Substitutions in a minibinder against a DUF1801 protein

The target, a DUF1801 domain-containing protein from Actinomycetota: MRSSAETVEDYLAELDDDRRDAIEEVRDVIVANLPEGFVETMNWGMIAYEVPLATFPDTYNGQPLMLAALASQKRHMAVYLSAIYADPELDEWFRSDYSATGKRMDIGKSCVRFTSLDDLPLDLVGEAIAKVSVNEFIDLYGRR

The starting 89-residue minibinder: QTEEEEEQEEEDEEINEELLEQFEAGLAKMDPSDALIDVGMLISHHASVGGKVSEKLLLHVISVAKEAGETEFYDEFSALYEKQKAENQ

Co-folded model of the target and the binder:
Amino acid sequence: MRSSAETVEDYLAELDDDRRDAIEEVRDVIVANLPEGFVETMNWGMIAYEVPLATFPDTYNGQPLMLAALASQKRHMAVYLSAIYADPELDEWFRSDYSATGKRMDIGKSCVRFTSLDDLPLDLVGEAIAKVSVNEFIDLYGRR
Amino acid sequence: QTEEEEEQEEEDEEINEELLEQFEAGLAKMDPSDALIDVGMLISHHASVGGKVSEKLLLHVISVAKEAGETEFYDEFSALYEKQKAENQ
């Protein structure tokens, strides 16, 4: 079931201690690297980092363009990194650098699943978040 | 046909195949609700940036959402399905 929390703080309060500690640490890295113009909110039952509809309203499905999302799920935690989604060079860079850490990789399309922070390279996540400014993200990935 | 249009069609096909594979693998290994969350968010993102989501993938996630009682997913993907279908006229 998707979380019904309307604030990030309420979402964090729902989590068991171990999951909350891990999600907070990833959240801190994302927030520290988040380019100006993206906002943190709750969407899809997750912590989401989005271009506000007030800034760019013309999306096909009415949802804000999403840079990233962060969630604790039943059997794992997940970081969604949409900025590398449509750019093969960023995708190759992220996968190559992740692989070079020797950590366990459970990567789908623009999604990193992990069960322990030991498996998530936090510095690489921060780099991925900072990779594309809000204007670049809109220009490259926004619907005309 | 422009280079940009050809590149988008190829990206859509590749992405739809990967998402379908990811969804089916997820259904084999996790709760349907968690599998829907993983893929549903990615489907919504792909759609938000103007990507086309295949009918096969949409009907599959709609069916699973209905069976799992995931009403918000069911409503969201049904609306996307109908919007894309109307535009194919």

The binder's second helix lies against target Trp44, Met46, Met66, Tyr80 and Tyr141, while its fourth meets target Arg2, Trp44 and Tyr60. All structures and outcomes here are computed predictions rather than laboratory measurements. Each mutant is compared with the parent, the best design so far. Residues are the binder's unless assigned to the target.

1. What does Ile37→Gln + Ser48→Val + Lys83→Phe do? Ile37 rests against target Arg2 and Met46, Ser48 skims the loop around target Asn61, and Lys83 meets target Tyr60. Predicted affinity decreases sharply. No reliable binding arrangement emerges, and no single substitution can be blamed.

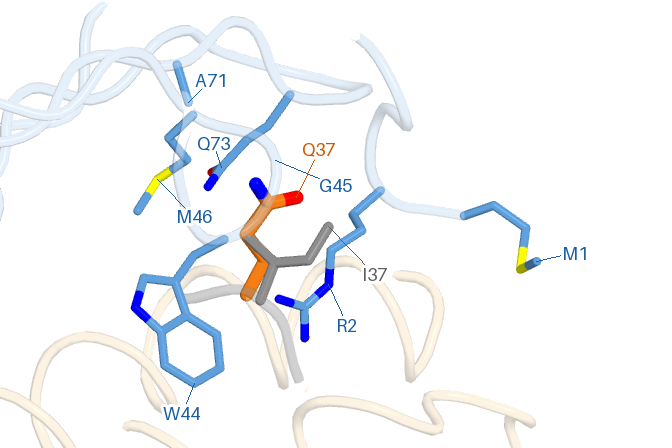
Ile37→Gln near target Arg2, Trp44 and Met46, with the old side chain gray, the new orange and target residues blue. In every panel, a dashed line is a polar contact in that particular model; the text follows the consensus of the predictions, so the two can differ.

2. How does Gln22→Glu fare, where the glutamine grazes target Lys109? Predicted binding is essentially unchanged, so the parent stays. Glu22 forms a salt bridge with target Arg113 and a hydrogen bond to the backbone of target Lys109; the cost of shedding water may offset both.

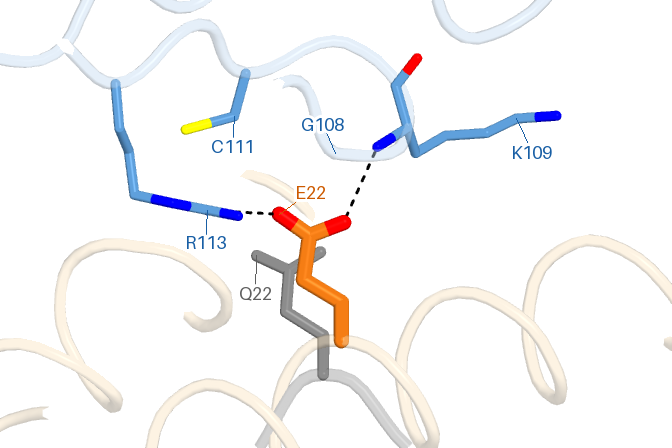
Gln22→Glu beside target Lys109 and Arg113.

3. What follows from His46→Leu + Glu76→Ala + Leu80→Trp? His46 has no lasting partner, Glu76 pairs with target Arg2 and touches target Trp44, and Leu80 meets target Tyr60. The predicted loss is large, with no dependable placement. Removing the salt bridge may contribute, as may tryptophan's bulk.

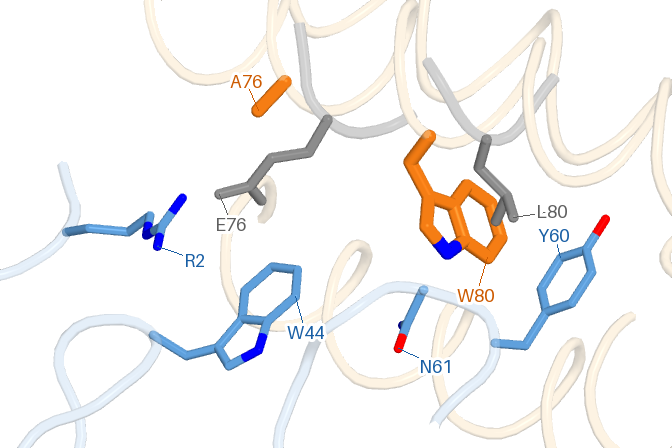
Glu76→Ala + Leu80→Trp, overlaid on the parent's pose, near target Arg2, Trp44 and Tyr60.

4. Does Ala47→Ile matter, given that alanine sits against target Asn61? The mutant roughly ties in silico and is set aside. Isoleucine keeps that contact. Elsewhere, gains at target Asp106, Lys109 and Arg113 may balance the fourth helix's losses at target Tyr60.

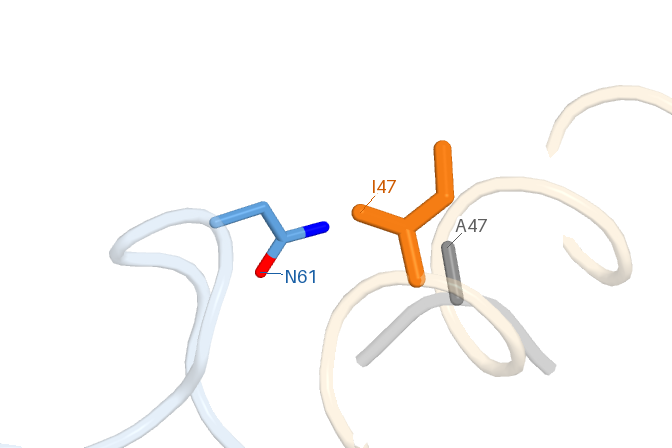
Ala47→Ile beside target Asn61.

5. What about Lys29→Gly + Gly40→Val + Ala47→Glu + Glu70→Ala? The Lys29 backbone hydrogen-bonds to target Arg75 and Ala47 meets target Asn61, while Gly40 and Glu70 brush target Trp44 and Met1, respectively. The modelled interaction gets weaker. The binder's placement is uncertain, so contacts cannot explain why.

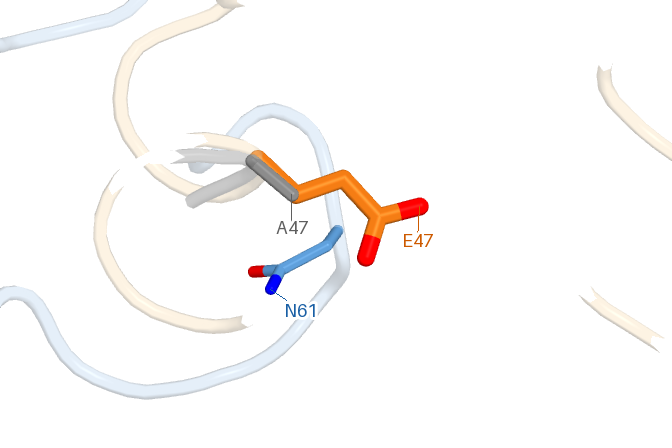
Ala47→Glu beside target Asn61.

6. Does the charge reversal Glu11→Lys count at a position with no regular target partner? Predicted affinity stays about level, and the parent stands. Lys11 finds no lasting partner either, which probably explains the indifference.

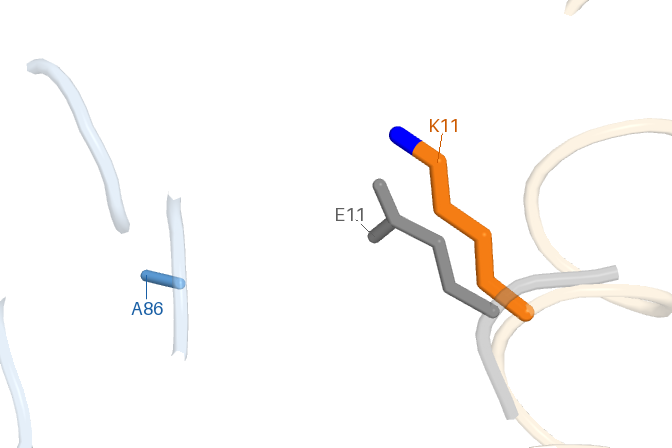
Glu11→Lys with target Ala86.

7. What comes of Ile15→Val, where isoleucine just reaches target Tyr85? Modelled binding hardly moves, and the substitution is dropped. Valine settles against that ring, but the contact apparently adds little.

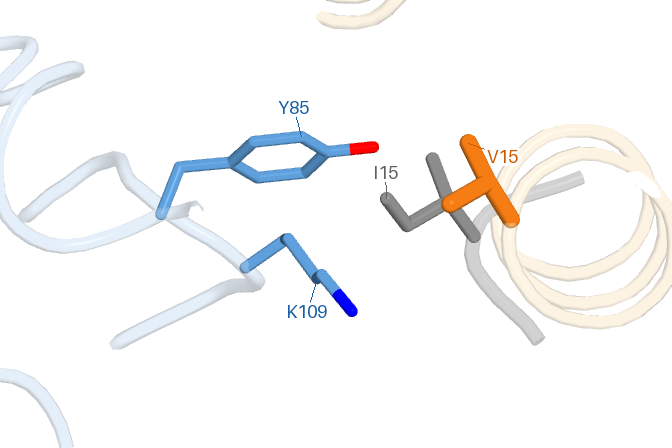
Ile15→Val near target Tyr85 and Lys109.

8. How does Asp31→Tyr + His45→Thr + Glu70→Val compare? Asp31 forms a salt bridge with target Lys74, His45 grazes target Met66 and Phe137, and Glu70 brushes target Met1. The mutant underperforms badly in silico and has no trustworthy bound structure. Losing two acids near basic target residues is one possible cause.

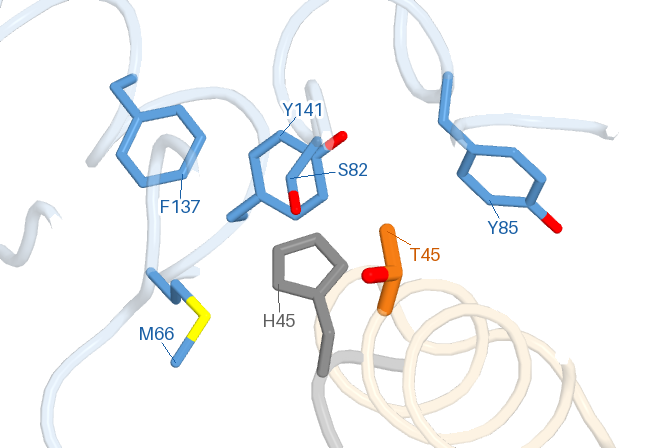
His45→Thr among target Met66, Ser82 and Phe137.

9. What happens with Ile15→Val + Lys29→Tyr + His46→Phe + Phe77→Trp? Ile15 skims target Tyr85, the Lys29 backbone bonds to target Arg75, His46 is unengaged, and Phe77 lies on target Trp44. Predicted affinity is much the same, so nothing carries forward. Val15 meets target Tyr85 and Trp77 keeps the old contact, but Tyr29 and Phe46 only brush target arginines, probably burying little surface.

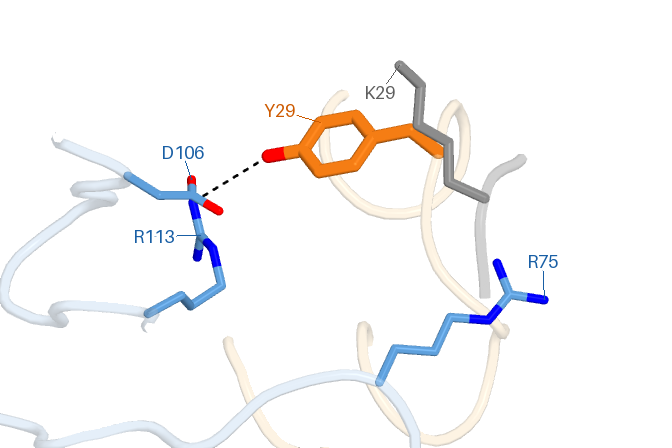
Lys29→Tyr near target Arg75, Asp106 and Arg113.

10. What does shortening an acid, Glu70→Asp, do where it faintly touches target Met1? Predicted affinity increases, and this mutant becomes the parent. Asp70 forms a salt bridge with target Arg2, suggesting that the shorter side chain positions the same charge better.

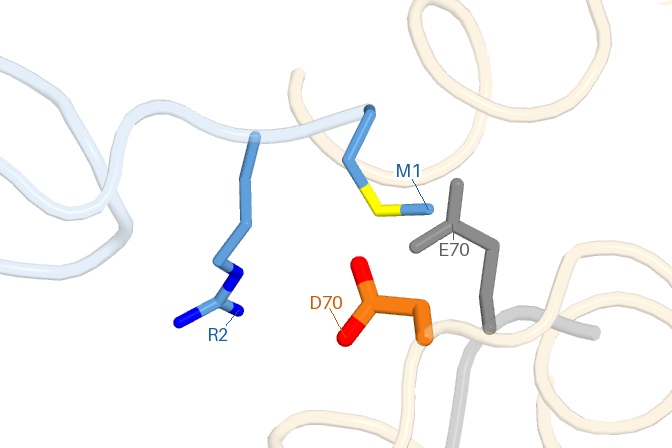
Glu70→Asp beside target Met1 and Arg2.

11. How does His45→Asn fare, with histidine now resting on target Met66 and Ser82? It brings a predicted gain and is kept. Asn45 hydrogen-bonds to target Ser82 and the backbone of target Met66, and nestles against target Leu65 and Tyr141. A compact amide plausibly fits these polar groups better than a ring does.

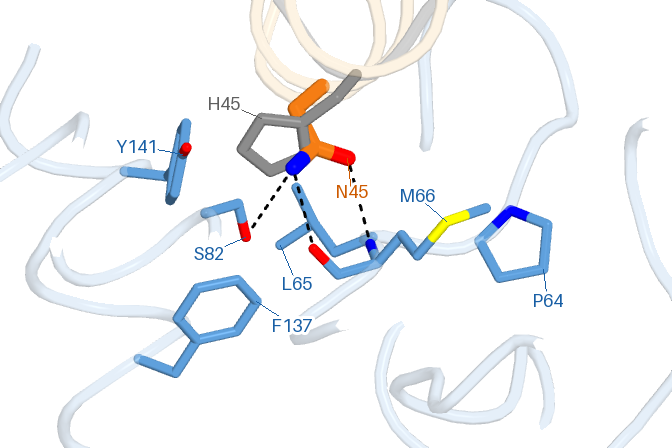
His45→Asn among target Leu65, Met66, Ser82 and Tyr141.

12. What is the effect of Ala47→Val, next to target Asn61? It is predicted to diminish binding. Valine adds contact with target Tyr60, but Ile37, Asp70 and Glu76 lose contacts with target Tyr80, Arg2 and Gln63, respectively. The binder may shift, though bulk alone is a poor explanation, since an earlier parent tolerates isoleucine.

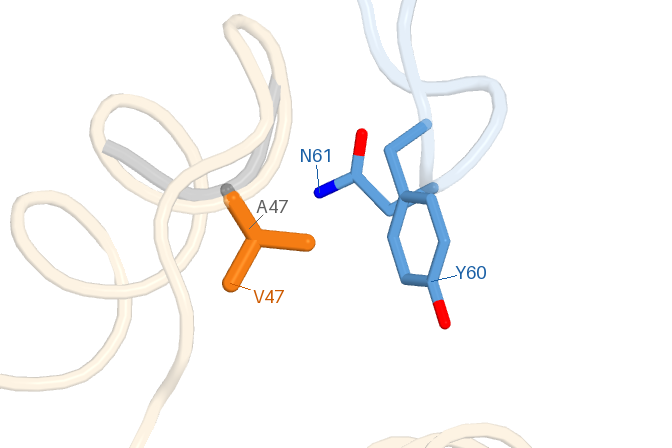
Ala47→Val beside target Tyr60 and Asn61.

13. What results from Asp34→Glu + Ser48→Gln + Val49→Met? Asp34 touches target Gln73, Ser48 hydrogen-bonds with target Tyr60, Asn61 and Gln63, and Val49 lies among target Phe56, Leu65, Tyr141 and Gly142. Predicted affinity decreases. Glu34 bonds to the target backbone at Lys74, and Gln48 to that of target Asp58 and Tyr60, while Met49 retains only target Tyr141. Ser44 loses its hold on target Trp44 and Asn61, which may outweigh the new bonds.

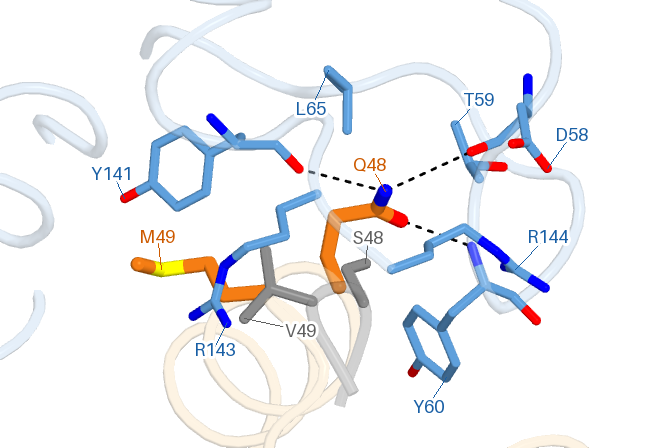
Ser48→Gln + Val49→Met near target Tyr60, Leu65 and Tyr141, with the parent overlaid on the new pose.

14. And Ser48→Gln + Val49→Met + Phe73→Met? Ser48 and Val49 start as above, and Phe73 leans on target Arg2 and Trp44. This mutant outperforms the parent in silico and replaces it. Gln48 touches target Leu65, Met49 touches target Tyr141, Met73 keeps both partners, and Met41 regains target Trp44. The contrast with the previous mutant points to adding Met73, retaining Asp34, or both.

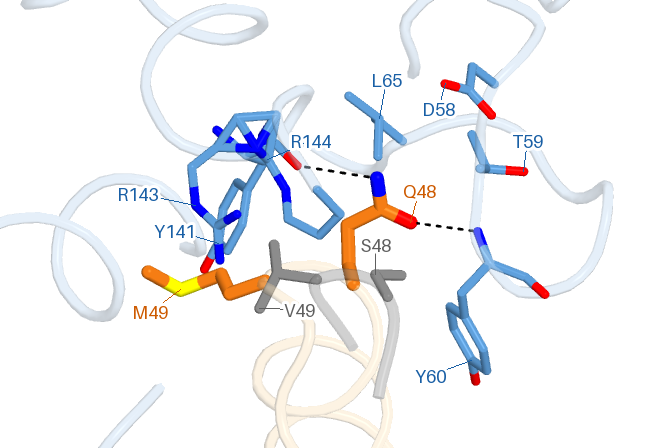
Ser48→Gln + Val49→Met near target Tyr60, Leu65 and Tyr141, with the parent superimposed on this mutant's pose.

15. Where does Met30→Phe + Ser44→Asn + Ala47→Val + Asp70→Glu lead? Met30 meets target Arg113, Ser44 grazes target Trp44, Ala47 touches target Tyr60, and Asp70 pairs with target Arg2. The modelled interaction gets stronger, and all four are kept. Phe30 lies against target Arg75, His76 and Arg113, while Asn44 rests on target Trp44 and hydrogen-bonds to target Asn61. Val47 stays on target Tyr60, and Glu70 gives up the salt bridge. The new ring and amide may outweigh that loss, but neither is tested alone.

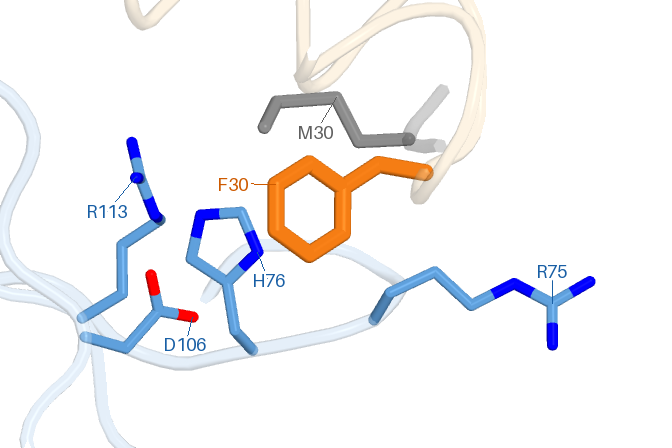
Met30→Phe among target Arg75, His76 and Arg113.

16. What does Met41→Phe + Asn45→Thr + Val47→Ala + Glu87→Lys do? Met41 sits among target Trp44, Met46, Met66 and Tyr80, and Asn45 hydrogen-bonds to target Ser82, Ser110 and Tyr141. Val47 touches target Tyr60, to which Glu87 hydrogen-bonds. The result is a predicted loss. Phe41 trades target Trp44 and Met46 for target Leu81 and Ser82, Thr45 lacks the amide's bonds, and Lys87 disengages. The missing hydrogen bonds probably contribute.

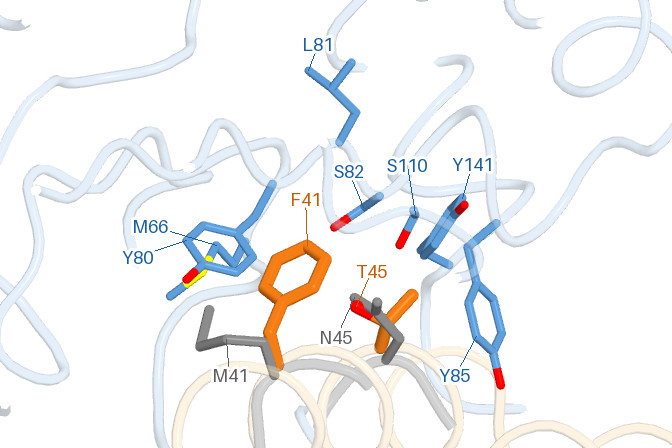
Met41→Phe + Asn45→Thr among target Met66, Tyr80, Ser82 and Tyr85.

The best design is mutant 15, which far outperforms the start in silico: QTEEEEEQEEEDEEINEELLEQFEAGLAKFDPSDALIDVGMLINNHVQMGGKVSEKLLLHVISVAKEAGETEMYDEFSALYEKQKAENQ

It carries Met30→Phe + Ser44→Asn + His45→Asn + Ala47→Val + Ser48→Gln + Val49→Met + Phe73→Met.

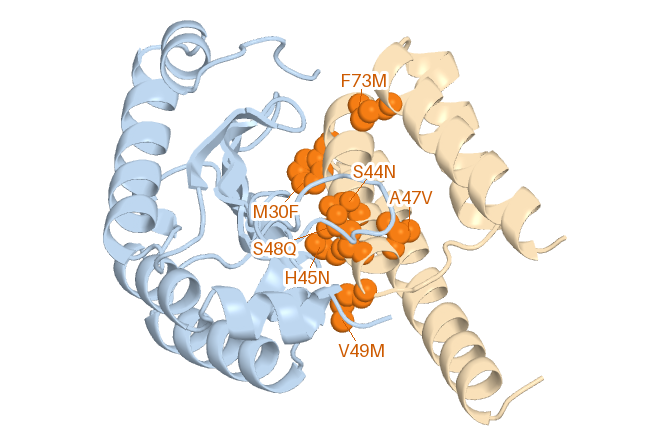
The final complex, with the target pale blue, the binder pale orange and side chains that differ from the start as orange spheres.

The predictions favor an interface built on the second helix. Flexible nonpolar side chains cover the target's aromatics: Met41 at target Trp44 and Tyr80, Leu42 at target Tyr85, and Met49 at target Tyr141. Amides supply hydrogen bonds, with Asn45 at target Ser82, and Asn44 and Gln48 at target Asn61. Phe30 adds a ring against target Arg75, His76 and Arg113. Of the retained substitutions, only Asn45 shows a predicted gain on its own.

Around this core, the favored design matches charges: Glu18, Asp31, Asp38 and Glu76 face target Lys109, Lys74, Arg113 and Arg2, respectively, and Lys29 faces target Asp106. Lys83 and Glu87 hold target Tyr60.

The predictions discourage removing the acids at binder positions 31, 76 and 87 or placing threonine at 45, although that evidence comes from combined substitutions. The changes tried at 11, 15 and 22 offer little, and valine at 47 gives a predicted loss by itself. An added contact is best judged alongside whatever the rest of the interface gives up.